Designing a minibinder against a CoA-binding protein from Actinomycetota

The site on this CoA-binding protein from Actinomycetota is a largely helical surface where leucine, isoleucine and alanine lie among glutamates and small hydroxyl-bearing residues. A binder must cover the nonpolar parts without stranding the polar groups, which give up water when buried. Every structure and binding outcome here is computed, and none has been checked by experiment.

The target sequence, possibly one domain of the protein, is: MEFHDPEVIKSILTHYRSWAIVGASASQSRPSHGVMRFLDSLGYQVIPINPNGNEVLGKKCFPSLTAASSEYDIEVVDVFRKPSEVEAIALEAIAIGARAIWFQLGVVNTSAANTAKNGGLQVVMDTCPLIEIPKLGLSFDSWDKSSVQDKLRSTEEF

The 64-residue starting binder is: QSERERRRERRLYRILMRLVRLAVRNYKETGSPKLLDMVLAIIARENPEKYEEYKREMEELVGQ

Here is the predicted structure of the unmutated complex.
Amino acid sequence: MEFHDPEVIKSILTHYRSWAIVGASASQSRPSHGVMRFLDSLGYQVIPINPNGNEVLGKKCFPSLTAASSEYDIEVVDVFRKPSEVEAIALEAIAIGARAIWFQLGVVNTSAANTAKNGGLQVVMDTCPLIEIPKLGLSFDSWDKSSVQDKLRSTEEF
Amino acid sequence: QSERERRRERRLYRILMRLVRLAVRNYKETGSPKLLDMVLAIIARENPEKYEEYKREMEELVGQ
């Protein structure tokens, strides 16, 4: 499967801390909730994106990537949306200056993935950190949860 | 507060114009208006007050 390179997967998981979760849900029965909980427990900065939400896991929920990017330097865009909806998300991820986009299990759209790659992003598709972290044997022992700071955007230049 | 607001507005302008340029490039390469329409929807969501200005800019870029 394209966009499933273990080296790209490992690079994203080990180099980037700030993850925007598009399709975030407060409902514990939804996959996005479980993945957010997992990433948060490992010390990632988790930024929930949902136009209808207020708060998820004690974190302010933003209505869009663009809105969230005014407050956070978003590195990874993690997508829990229907495949028909993800092309606009890929464009938005490029425009806000993200470094990577991760289309979750069943979120398959090769056109959107190619658009993101051509826009300079690393791309992973049709998999999940819950699968890949143990599969790759990744350890976060040196990852200090208390030292992970919100990446606040305070000026037009950092 | 006013200076912070102006910085936010400039940043939003840069983001939305980057979207416009990406969509225009796609249209010129493929002939499909699909991404133009998607970007217009994003603009309407993110800055409804300036929607017509962005649409005019998009149309100008398409015509170049």

The binder meets the site with two helices. The first lies against the target's Thr66, Ser69, Leu91 and Ile94 to Ile96, and the second reaches Ser64, Thr66, Glu87, Ala88, Leu91 and Glu92. Each round changes one binder residue in the reference, the best design so far, which is initially the starting binder.

Round 1. I42L changes an isoleucine in the second helix that only grazes the target's Ala88 and Glu92. Predicted binding is much weaker, and the change is dropped. The variant has no reliably modelled placement, so its contacts cannot be read. Leucine has the same size but branches farther from the backbone, which suggests that shape matters here.

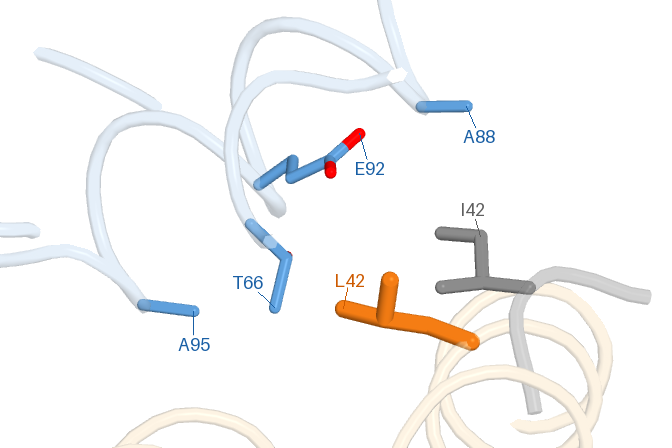
I42L is shown near target Thr66, Ala88, Glu92 and Ala95, with the old side chain gray, the new one orange and target residues blue, as in every close-up. Only one of the repeated predictions is pictured each time, with dashes for its possible hydrogen bonds; the text follows the consensus of the predictions, so the two can differ.

Round 2. R18H replaces a first-helix arginine that hydrogen-bonds to the backbone of target Ile94 and rests against Ile94 and Ala95. The result is a large predicted loss, and Arg18 stays. How the variant would sit is uncertain, but histidine, shorter and mostly neutral, probably cannot supply both the backbone bond and the long nonpolar stem.

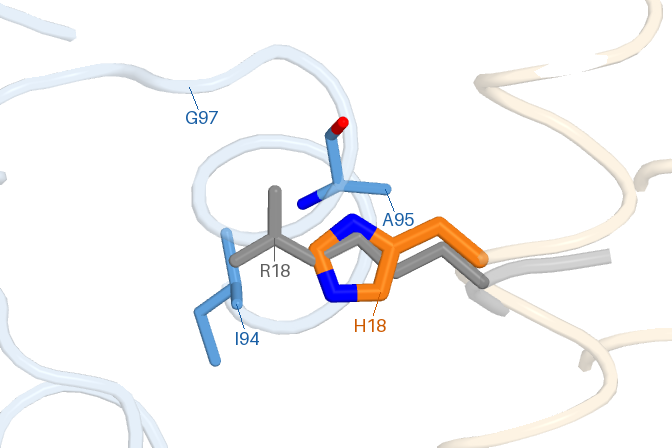
R18H is shown beside target Ile94, Ala95 and Gly97.

Round 3. R45K alters the second-helix arginine that forms a salt bridge with target Glu92. The variant is predicted to bind more weakly and is set aside. No dependable arrangement of the complex emerges. Since lysine keeps the positive charge, arginine's reach and its flat group of several hydrogen-bond donors may also count.

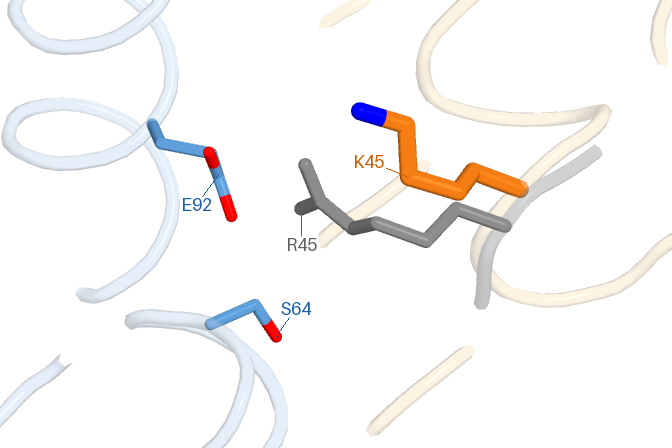
R45K is shown with target Ser64 and Glu92.

Round 4. R45E reverses the charge of that same partner of target Glu92. Computed binding goes down sharply, so Arg45 remains. The docking is again uncertain, but a carboxylate here would be expected to turn attraction into repulsion, next to the already acidic binder Glu46.

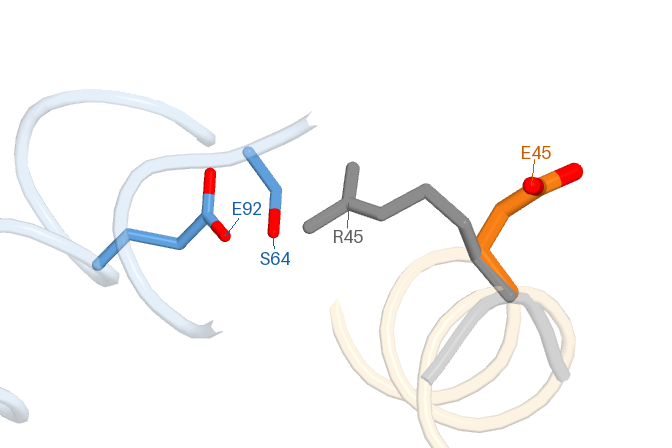
R45E is shown with target Ser64 and Glu92.

Round 5. E46Q neutralizes a second-helix glutamate that hydrogen-bonds to target Ser64, touches Thr66 and lies near the like charge of Glu92. The predicted effect is strongly negative, and the reference stands. There is no trustworthy model of the new contacts. A charged acceptor for Ser64 may be worth more than relief from the nearby repulsion.

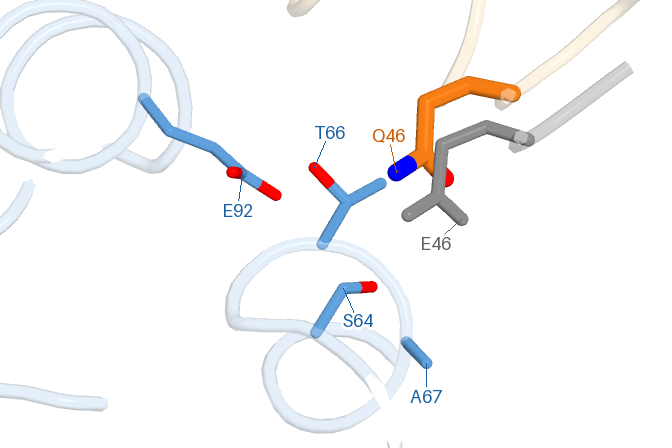
E46Q is shown among target Ser64, Thr66, Ala67 and Glu92.

Round 6. V39L enlarges a second-helix valine that just brushes target Leu91. This design is predicted to bind far more weakly and is discarded. Its position on the target is unresolved, although one possibility is that the space suits valine and a longer side chain disturbs its neighbors.

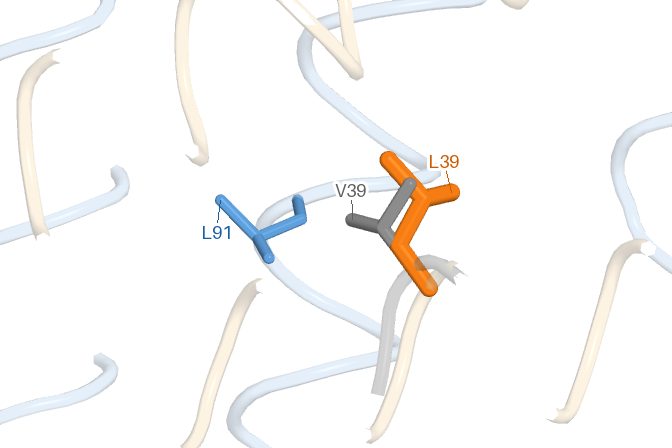
V39L is shown near target Leu91, with the variant overlaid on the earlier design's pose.

Round 7. R7K changes an arginine early in the first helix that has no lasting contact with the target. Predicted binding is essentially unchanged, and the reference keeps Arg7. Lysine finds no steady partner either, as fits a conservative swap outside the contact surface.

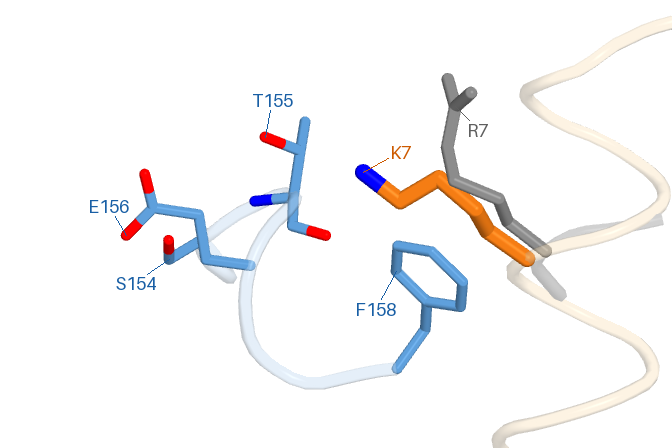
R7K is shown with target Ser154, Thr155, Glu156 and Phe158.

Round 8. A23G removes the methyl group from a first-helix alanine that makes no regular contact with the target. Computed binding goes up, and this design becomes the reference. Gly23 does not engage the target either, but binder Ile15 gains contact with target Ala95 while binder Leu22 loses contact with Leu91. Glycine usually destabilizes a helix, and these contacts do not explain the result; the helix may simply settle a little differently.

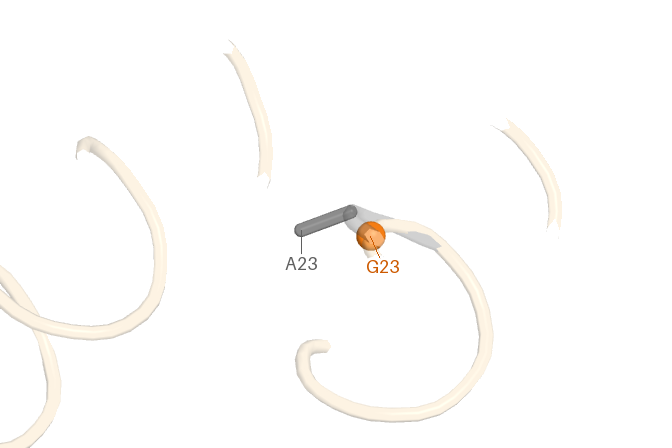
A23G is shown alone, with no target residue near enough to draw.

Round 9. R11F puts an aromatic ring in place of a first-helix arginine that lies against target Ser69 and hydrogen-bonds to its backbone. Predicted binding is stronger, and Phe11 joins Gly23 in the reference. The ring touches target Ser69, Ser70, Arg153 and Phe158. Binder Arg14 gains a hydrogen bond to the backbone of target Glu157, while binder Ile15 loses contact with Thr66. A broad, flat side chain that also engages the target's C-terminal stretch seems to outweigh the lost hydrogen bond.

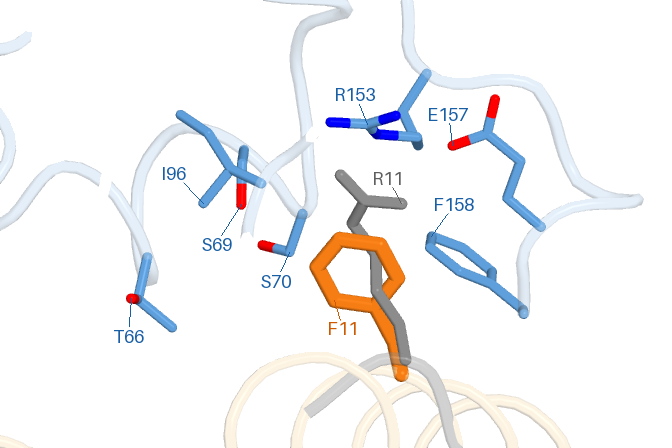
R11F is shown amid target Thr66, Ser69, Ser70, Ile96, Arg153, Glu157 and Phe158.

Round 10. M38I replaces a second-helix methionine that, in the current reference, covers target Glu87, Ala88 and Leu91. The change brings a predicted gain and is carried forward. Ile38 covers the same residues, while binder Ile42 now rests on target Ala88 and binder Arg14 on Phe158. A compact, branched side chain has less freedom to lose on binding and may let the helix seat more snugly.

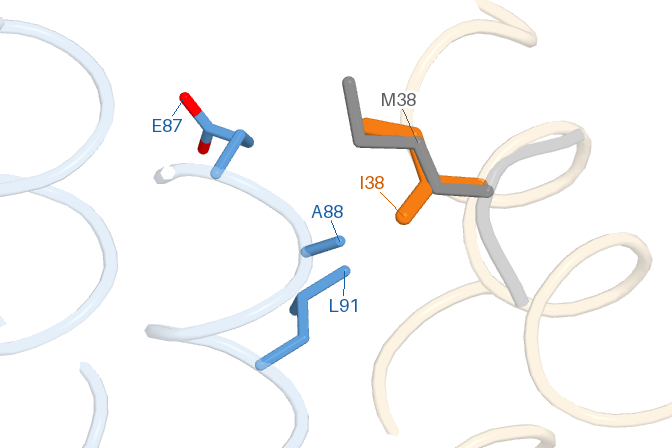
M38I is shown against target Glu87, Ala88 and Leu91.

Round 11. E46D shortens the glutamate that bonds to target Ser64 and leans on Thr66 near Glu92. The predicted effect is negative, so Glu46 is retained. Asp46 loses both the Ser64 bond and the Thr66 contact yet stays close to Glu92. It appears to bear the cost of the charge without the reach that makes the charge useful.

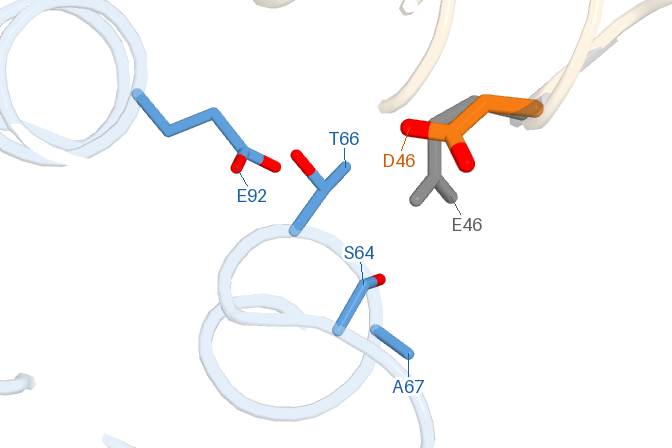
E46D is shown among target Ser64, Thr66, Ala67 and Glu92.

Round 12. V39L is tried on the reference that now carries A23G, R11F and M38I, where the valine still only skims target Leu91. Computed binding falls steeply, and the change is rejected. Leu39 makes fuller contact with Leu91, but binder Ile38 loses its own contact there. The longer side chain seems to displace a neighbor, so a new contact need not be a net benefit.

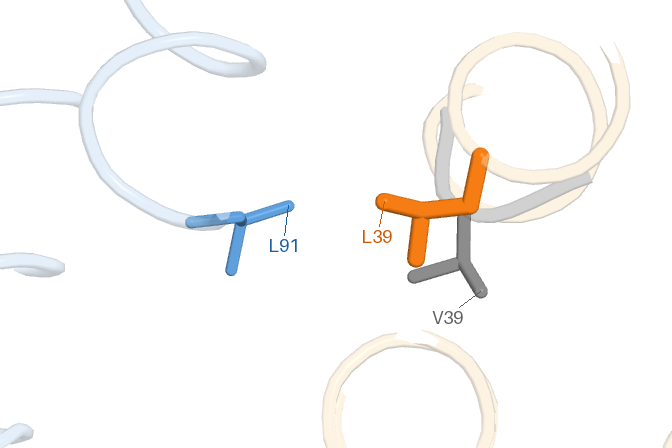
V39L is shown beside target Leu91.

Round 13. E46Q is also applied to this reference, removing the charge from the residue that meets target Ser64 and Thr66 close to Glu92. Predicted binding is weaker, and the glutamate stays. Gln46 hydrogen-bonds to Thr66 and Glu92 instead of Ser64, and binder Arg45 loses its salt bridge with Glu92. The amide may compete for that carboxylate. Taken with the aspartate result, this suggests that position 46 needs both glutamate's length and its charge.

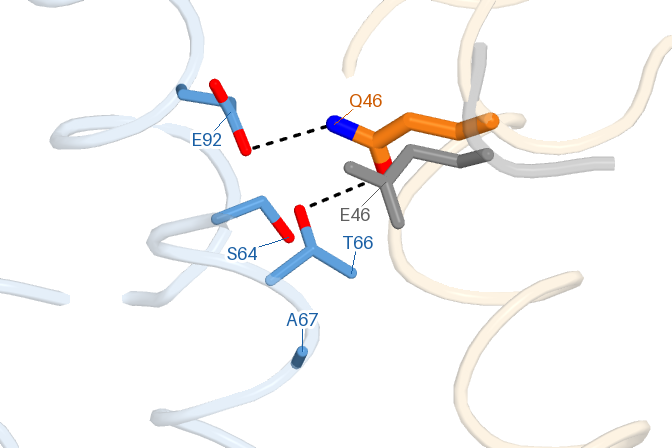
E46Q is shown with target Ser64, Thr66, Ala67 and Glu92.

Round 14. R45V exchanges the arginine paired with target Glu92 for a short nonpolar residue. The outcome is a predicted loss, leaving the reference as it is. Val45 has no persistent target contact; binder Ile42 picks up contact with Glu92, and binder Arg14 loses Phe158. Nonpolar contact with Glu92 apparently cannot replace arginine's salt bridge.

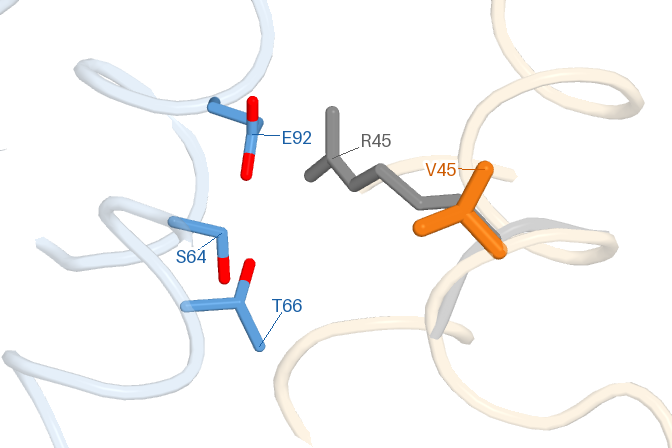
R45V is shown near target Ser64, Thr66 and Glu92.

Round 15. L35I moves the branch point of a second-helix leucine that lies against target Glu87 and Leu91. The variant is predicted to bind more tightly and becomes the reference. Ile35 touches the same two residues, so the contacts alone do not account for the gain. A subtly better fit is plausible.

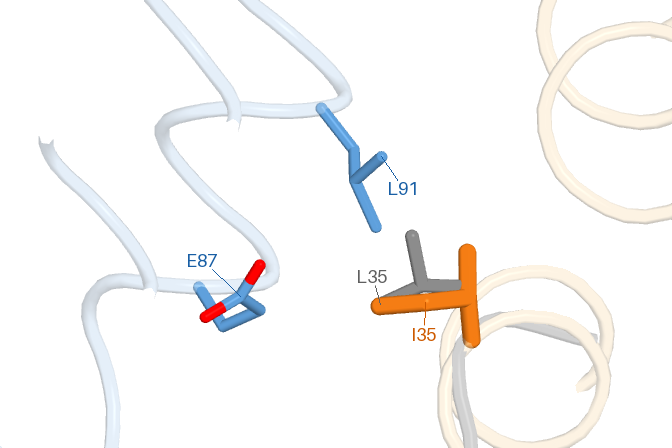
L35I is shown against target Glu87 and Leu91.

Round 16. V39P puts proline within the second helix, replacing the valine at the edge of target Leu91. Predicted binding is far weaker, and Val39 is kept. Pro39 makes no steady target contact, binder Ile35 loses Glu87 and Leu91, and binder Ile42 loses Ala88. Proline lacks the backbone NH that a helix uses, so it probably distorts this one on both sides. As with leucine, the damage shows up in the neighbors.

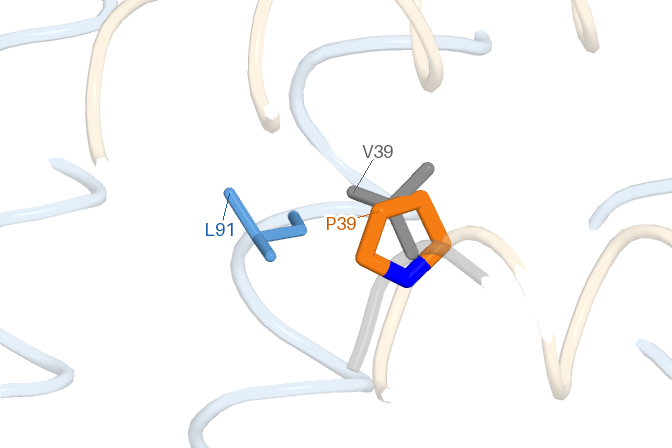
V39P is shown near target Leu91.

The best design overall is the one from round 15, carrying A23G, R11F, M38I and L35I. Its interface is modelled with confidence, and it is predicted to bind far more tightly than the starting binder.

Its sequence is: QSERERRRERFLYRILMRLVRLGVRNYKETGSPKILDIVLAIIARENPEKYEEYKREMEELVGQ

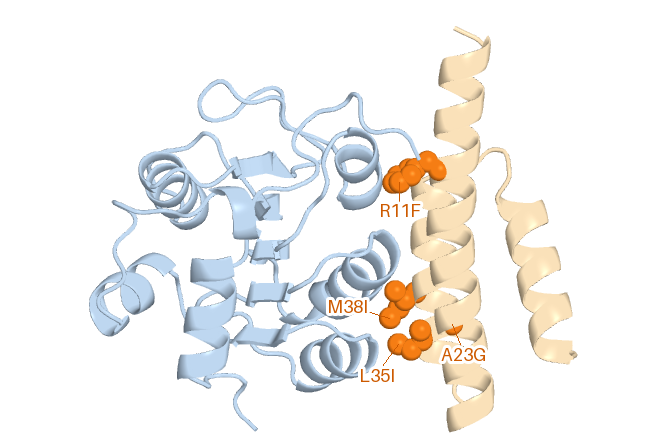
The final complex is shown with the target pale blue, the binder pale orange and the side chains that differ from the start as orange spheres.

The predictions favor a nonpolar center over the target's Ala88, Leu91, Ile94, Ala95 and Ile96. The binder's first helix contributes Ile15, Leu19 and Leu22, none of which was varied. On the second helix, branching next to the backbone is preferred: isoleucine at 35, 38 and 42, and valine at 39. An aromatic ring at 11 suits target Ser69, Ser70 and Phe158, with binder Arg14 also against Phe158. Glycine is favored over alanine at 23 for unclear reasons, while position 7 accepts arginine or lysine.

Around that center, the predictions favor long, charged side chains. Binder Arg18 reaches the target backbone, at Ala95 in the final model, Arg45 pairs with target Glu92, and Glu46 bonds to target Ser64. They argue against histidine at 18, leucine or proline at 39, leucine at 42, lysine, glutamate or valine at 45, and shortening or neutralizing Glu46, even though it sits near a like charge.